# Nanobody changes at the surface of 7,8-dihydroneopterin aldolase

The target is 7,8-dihydroneopterin aldolase from Piscirickettsiaceae.

Target sequence: MDWIHIEGIRAQCVIGVHDWEKQSPQPIEIDLNLGCDLSAAGQSDDLTQTLDYKAITDDVLAWAQASRFELIETLAETLCQQLLDRYPLAQSVKMKLMKPHAVPYVGNVGLSIERHRGE

Starting nanobody, numbered sequentially along the chain: QVQLVESGGGLVQAGGSLRLSCAVSGRTFRIYIAGWFRQAPGKEREFVATIFTGTGETLYADSVKGRFTISRDTAKNMVFLQMNSLKIEDTALYYCAVGTLNIDLALWNPRLFVYWGQGTQVTVSS

A model of the two together, with the target as the first chain:
Amino acid sequence: MDWIHIEGIRAQCVIGVHDWEKQSPQPIEIDLNLGCDLSAAGQSDDLTQTLDYKAITDDVLAWAQASRFELIETLAETLCQQLLDRYPLAQSVKMKLMKPHAVPYVGNVGLSIERHRGE
Amino acid sequence: QVQLVESGGGLVQAGGSLRLSCAVSGRTFRIYIAGWFRQAPGKEREFVATIFTGTGETLYADSVKGRFTISRDTAKNMVFLQMNSLKIEDTALYYCAVGTLNIDLALWNPRLFVYWGQGTQVTVSS
Repeated sequence: MDWIHIEGIRAQCVIGVHDWEKQSPQPIEIDLNLGCDLSAAGQSDDLTQTLDYKAITDDVLAWAQASRFELIETLAETLCQQLLDRYPLAQSVKMKLMKPHAVPYVGNVGLSIERHRGE
Repeated sequence: QVQLVESGGGLVQAGGSLRLSCAVSGRTFRIYIAGWFRQAPGKEREFVATIFTGTGETLYADSVKGRFTISRDTAKNMVFLQMNSLKIEDTALYYCAVGTLNIDLALWNPRLFVYWGQGTQVTVSS
């Protein structure tokens, strides 16, 4: 399993259970690892045989920035499923999603999930 | 797998009415937006209508305002488009689409529709 890394995606997102969180966006940070077989693209230099990391980044930004879930668990689950559904070459996705301003005096809070095609 | 199946298309005379239906099945998570798009031969797919499931709020393309009504039956997982006062220009393949993001209406855009049906043909004759 080969991996494409997209790290340091920064989005402004309405996310959280508290009324003040629902009134304005806050920063979130997303790292992605997308699992796919890259051997064909590596041998052919053919863009159709790999994952378009710019397109993936644009989707994640548009999706996250438009969303207003209460739980980061729900946001991450939804984003991973949409990536697998939109990018057929992706066999798996690992996502780390962090809310750096979620808890006073805590540097960062978040989760990591992994989802696989066909599960 | 989320699957959308449109029905209710057909041939209708100008000034007539049709009601399109879309059955949504196979979902494992909540649908927050539903909508209709259309594509005429040789043209790009264009937005027709959307409904937000949480608020019931609707948006329409200017070309269909006052003539078309989008609605949803949550219990039956159905989305509808009532089309009245049909014009020849409404001839197109009509697609149902849904999105699974809980979104702010102010941030709506077509990119948020991630699941699409195969379309149903509407043909308006003079």

All structures and effects described here are computed predictions, judged at the binding interface, and none has been measured.

## The middle of CDR3

The first step changes I to L at position 103 of the binder, and the predicted effect is neutral. The starting design, our initial baseline, has no reliable placement on the target, so there are no old contacts to compare. L103 rests against the target's A66, a reasonable hydrophobic pairing, but that brings no advantage and I103 stays.

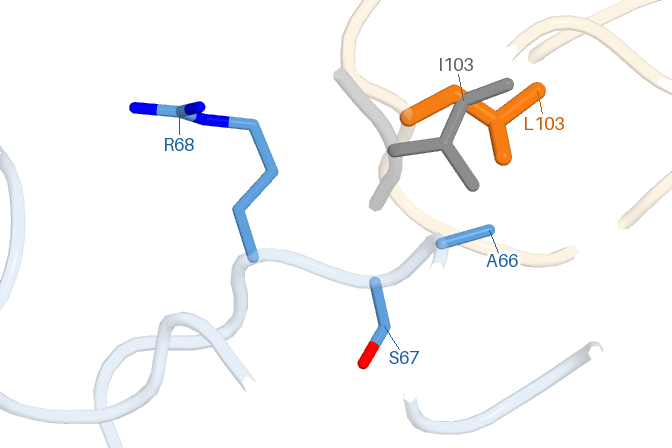
The I to L change at position 103 near A66, S67 and R68, with the old side chain gray, the new one orange and target residues blue. The close-ups each come from a single predicted structure, whose polar contacts are dashed; the text counts only contacts that most of the models share.

Changing N to S at position 102 also leaves the design level with the baseline in silico. S102 lies against the target's F69 and forms a backbone-to-backbone hydrogen bond with its R68. Such a bond uses only main-chain atoms, so it says little in favor of serine itself. N102 is retained.

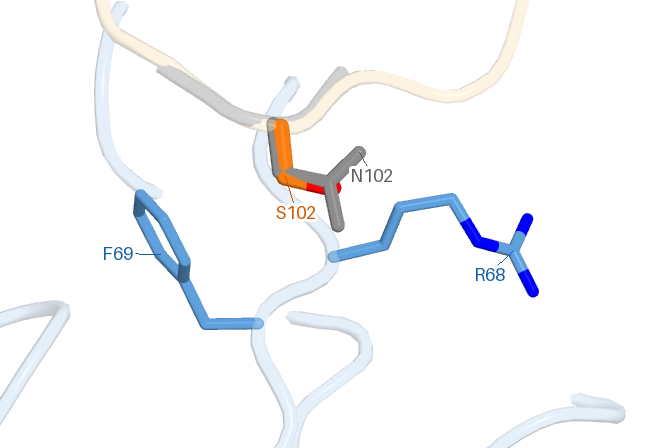
The N to S change at position 102, with target residues R68 and F69.

Next comes L to F at position 107, with no appreciable predicted effect. Phenylalanine offers a larger, flatter hydrophobic surface, but the nanobody's placement remains uncertain with either residue. Leucine stays.

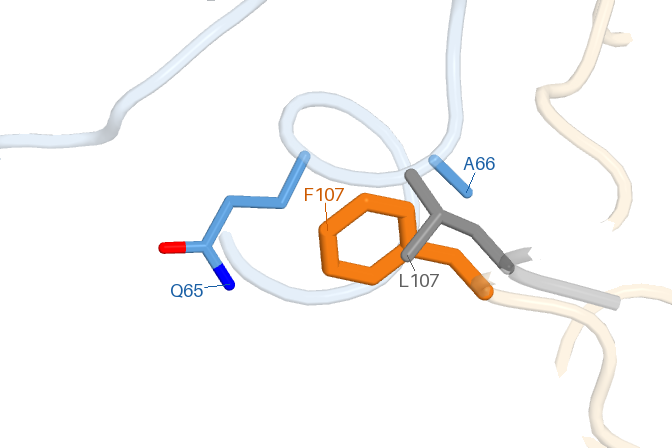
The L to F change at position 107, with target residues Q65 and A66.

With D to T at position 104, the design again performs like the baseline in silico. The change removes a negative charge and adds a branched polar side chain. Neither version docks convincingly, so the role of that charge stays open and D104 remains.

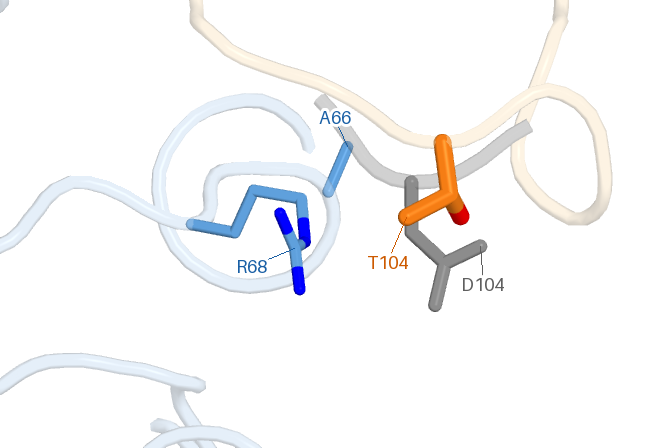
The D to T change at position 104, with target residues A66 and R68.

## The C-terminal part of CDR3

For Y to L at position 115, the predicted effect is negative. Leucine gives up both the aromatic ring and the hydroxyl of tyrosine. With no dependable pose before or after, the loss cannot be traced to a contact, and the change is dropped.

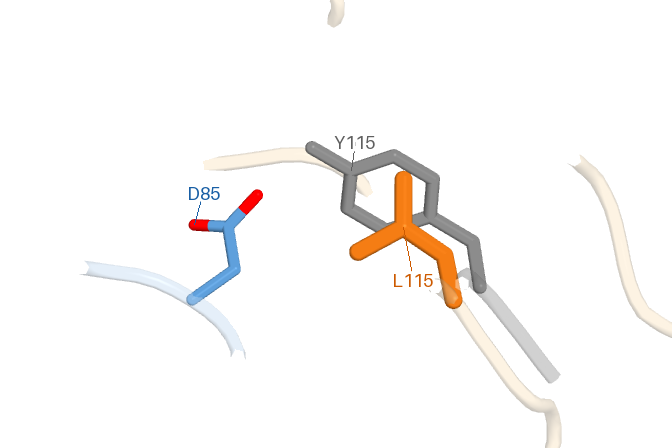
The Y to L change at position 115, with target residue D85.

The change from L to R at position 112 underperforms in silico too. Again, neither model settles on the target. A charged side chain may be a poor substitute where a hydrophobic one is needed, though that is an inference from chemistry alone. L112 is kept.

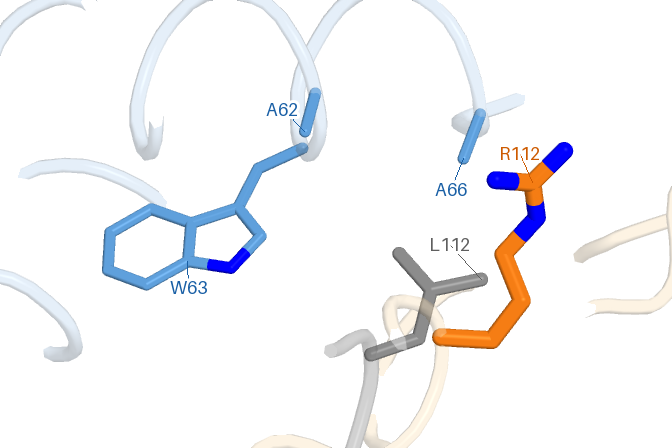
The L to R change at position 112, with target residues A62, W63 and A66.

## CDR3 along the target's helices

Going from T to L at position 100 outperforms the baseline in silico. Where there was no trustworthy pose, L100 now nestles against T78 and Q82 on one of the target's helices, and a hydrogen bond involving the backbone links it to Q82. Leucine reaches farther than threonine and can cover the nonpolar portions of these polar residues, which may help seat the loop. The design with L100 becomes the baseline.

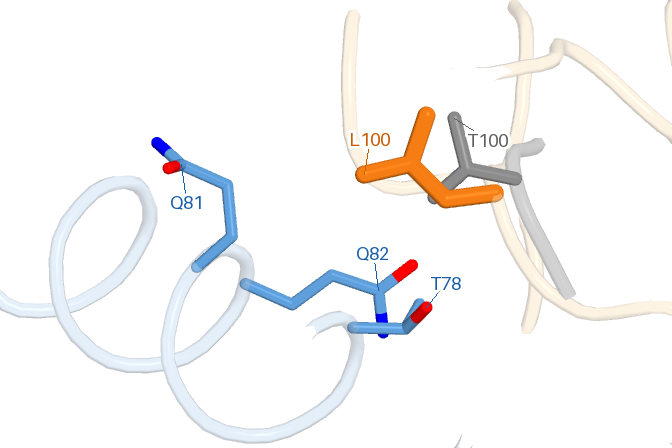
The T to L change at position 100, with target residues T78, Q81 and Q82.

On this baseline, Y to T at position 115 has a neutral predicted effect. Y115 lies against the target's D85 and hydrogen-bonds to it, while the shorter threonine only grazes it. The rest of the loop adjusts: binder L100 trades target T78 for Q81, binder L101 reaches Q82, and binder R111 gains a backbone hydrogen bond with target R86. These gains may offset the weaker contact with D85. Y115 stays.

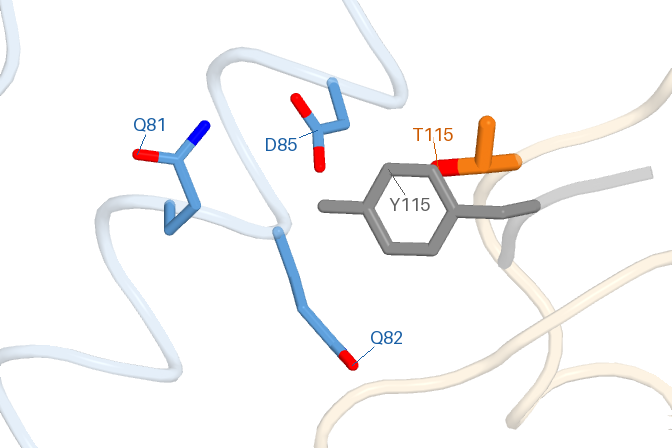
The Y to T change at position 115, with target residues Q81, Q82 and D85.

When the change is I to F at position 103, the design underperforms in silico. I103 sits against the target's A66, at the end of a helix, but with F103 the nanobody no longer has a well-defined position. A rigid aromatic ring may fit this spot poorly or disturb the shape of CDR3. Isoleucine is retained.

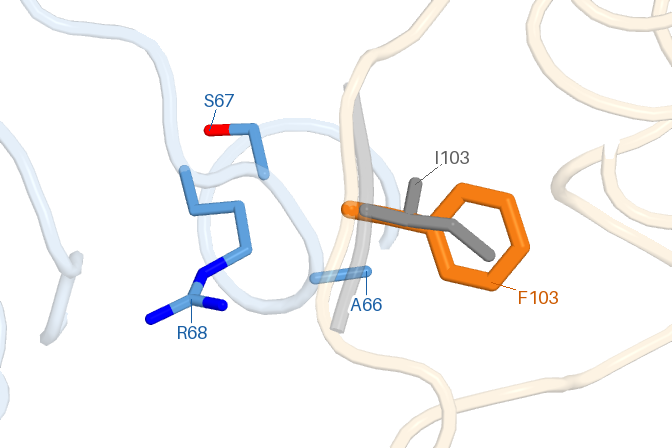
The I to F change at position 103, with target residues A66, S67 and R68.

Changing L to R at position 100 makes little predicted difference. Arginine still lies along the target's T78 and Q82, plausibly using its hydrocarbon stem, although the backbone hydrogen bond with Q82 disappears.

Elsewhere, binder L101 meets target F69, and binder R111 forms a salt bridge with D58 and leans on A62. In exchange, CDR1 residues F29 and Y32 lose their contacts with target Q81 and F69, respectively. The trade appears roughly even, and L100 remains.

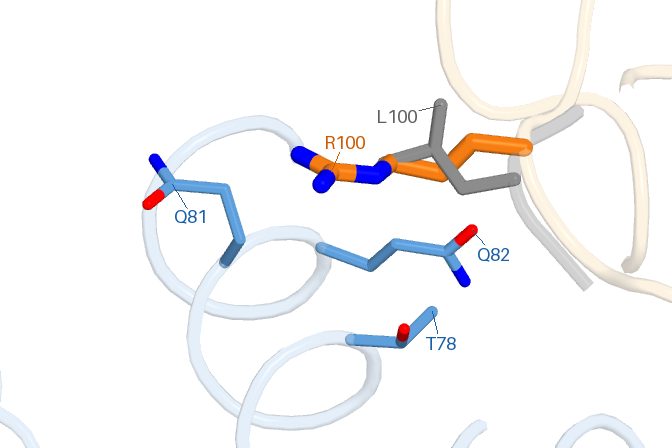
The L to R change at position 100, with target residues T78, Q81 and Q82.

L to F at position 100 likewise matches the baseline in silico. The ring only brushes the target's F69, T78 and Q82, in place of leucine's closer packing and backbone hydrogen bond. Meanwhile, binder L101 gains contact with Q82 and binder R111 with A62. Since leucine, arginine and phenylalanine perform similarly, this position may need some size more than any exact shape. Leucine is carried forward.

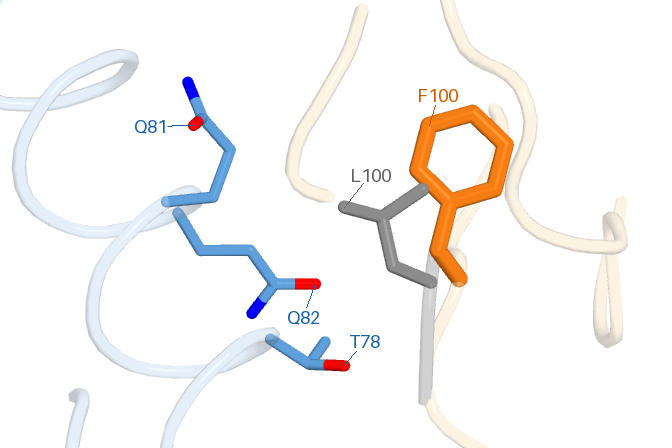
The L to F change at position 100, with target residues T78, Q81 and Q82.

## CDR2

The predicted effect of F to R at position 52 is positive. Neither residue makes a consistent contact with the target, and the design even loses interactions with target A66: a backbone-to-backbone hydrogen bond from binder D104 and packing from binder L107. The contacts therefore do not explain the gain. An indirect effect on loop shape or overall charge is possible. R52 joins L100 in the baseline.

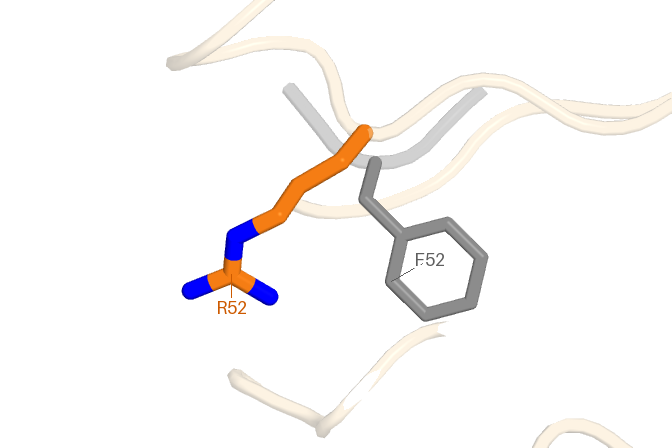
The F to R change at position 52, with no target residue near enough to be drawn.

## The CDR3 rim and CDR1

Changing F to Y at position 113 underperforms in silico. F113 has no persistent target contact in this baseline, whereas Y113 makes a backbone hydrogen bond with target R86, and binder D104 comes against target R68. However, binder L100 leaves T78 and binder V114 leaves the target's W63. The added hydroxyl may shift the loop, and losing hydrophobic packing on the tryptophan could outweigh the new contacts. F113 stays.

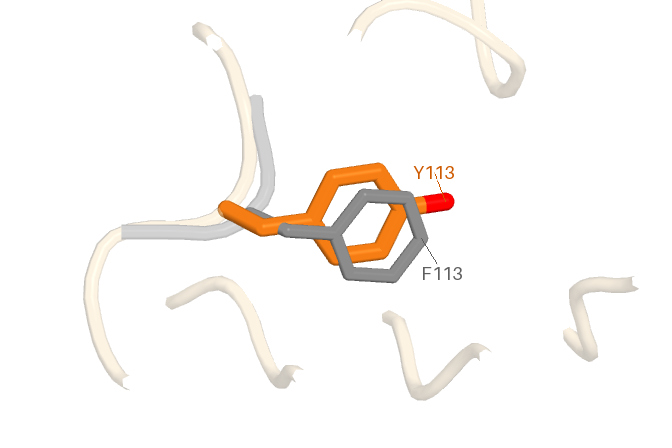
The F to Y change at position 113, with no target residue close enough to be shown.

I to L at position 103 is now applied to the design carrying R52 and L100, and here the predicted effect is negative. Isoleucine packs against the target's A66, while leucine only skims A66, S67 and R68. The two have the same size, so isoleucine's branching next to the backbone may be what suits this spot. The same change was neutral in the starting design, perhaps because there was no settled fit to disturb. I103 is kept.

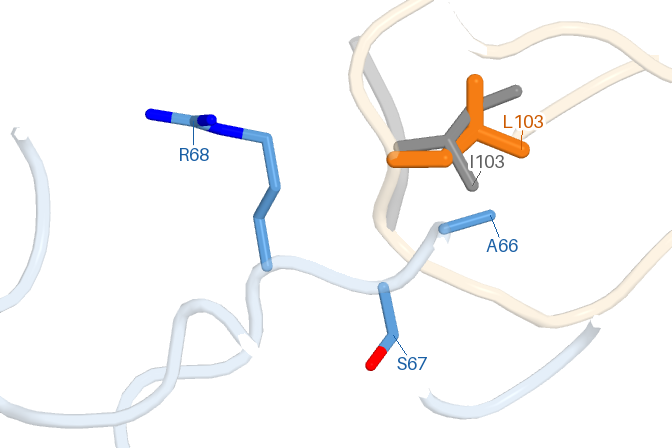
The I to L change at position 103 in the design carrying R52 and L100, with target residues A66, S67 and R68.

With Y to Q at position 115, the design underperforms the baseline in silico. Glutamine preserves both the hydrogen bond and the packing with target D85, and the only contact lost is between binder L100 and target T78. That is a weak explanation, since threonine at 115 gave up the same contact and came out level. Reaching D85 evidently does not decide the outcome by itself. Tyrosine remains.

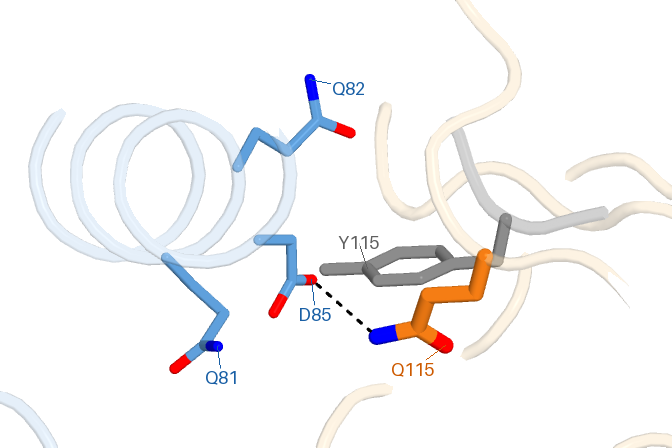
The Y to Q change at position 115, with target residues Q81, Q82 and D85.

In CDR1, F to Q at position 29 has a negative predicted effect. The phenylalanine ring spreads across the target's E77, T78 and Q81, whereas glutamine touches only Q81. Binder L100 also loses T78. Although this helix face is polar, it seems to be served better by a broad ring lying over its side chains than by a narrow, flexible amide. F29 is retained.

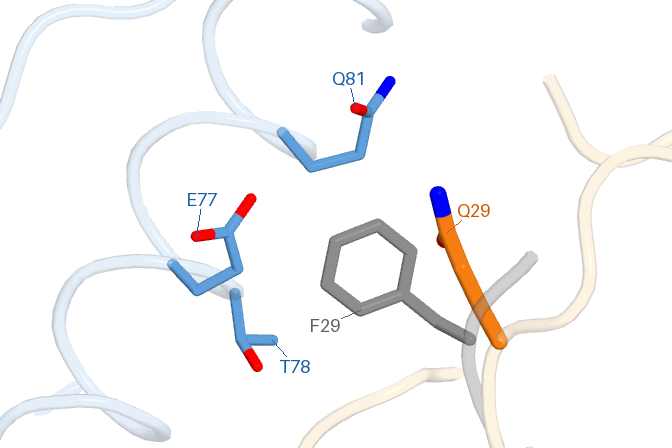
The F to Q change at position 29, with target residues E77, T78 and Q81.

## The N-terminal part of CDR3

Changing G to T at position 99 outperforms the baseline in silico by a large margin. Glycine has no lasting target contact, and threonine makes only a glancing one with target Q82. The main differences lie farther along the loop: binder L107 regains target A66, binder L112 packs against A62, and binder R111 forms a backbone hydrogen bond with R86, while L100 lets go of T78.

Glycine permits many backbone conformations and threonine far fewer. A plausible reading is that T99 holds CDR3 in a shape that presents its hydrophobic residues to the target. The change is kept.

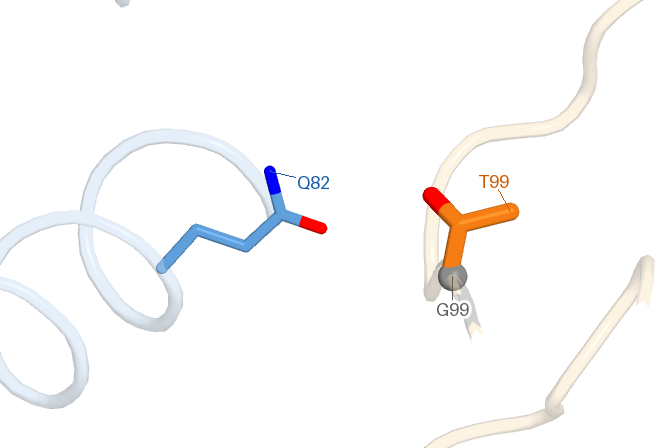
The G to T change at position 99, with target residue Q82.

## The full interface

The best design overall combines F to R at position 52, G to T at position 99 and T to L at position 100. It far outperforms the starting nanobody in silico, although confidence in its predicted interface is only moderate.

Final sequence: QVQLVESGGGLVQAGGSLRLSCAVSGRTFRIYIAGWFRQAPGKEREFVATIRTGTGETLYADSVKGRFTISRDTAKNMVFLQMNSLKIEDTALYYCAVTLLNIDLALWNPRLFVYWGQGTQVTVSS

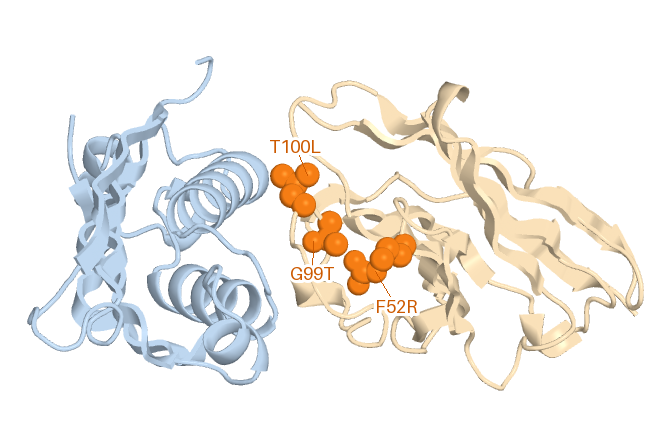
The whole final complex, with the target pale blue, the binder pale orange and the side chains that differ from the start as orange spheres.

The predictions favor a CDR3 that spans two target helices and the loop between them. The target's A62, W63 and A66 form a hydrophobic patch covered by binder L101, I103, L107, L112 and V114. Aliphatic side chains suit this area, with isoleucine preferred at 103. On the connecting loop, binder N102 hydrogen-bonds to the backbone of target R68 and joins binder Y32 against target F69.

On the other helix, the models favor an aromatic ring at binder position 29 over E77 and Q81, and a sizeable side chain at 100 against Q82. Leucine serves there, with arginine and phenylalanine tolerated. Binder Y115 hydrogen-bonds to target D85, though threonine performed comparably on an earlier baseline. Binder R111 forms a salt bridge with target D59 but also sits near the like-charged R86, and no step tests whether another residue would suit it better.

Residues with little or no direct contact matter too: the predictions favor threonine over glycine at 99 and arginine over phenylalanine at 52. They argue against glutamine at 29, leucine or phenylalanine at 103, arginine at 112, tyrosine at 113, and leucine or glutamine at 115. Overall, they favor well-fitted hydrophobic packing, probably supported by a more restrained CDR3, while an extra hydrogen bond is no guarantee of a better design.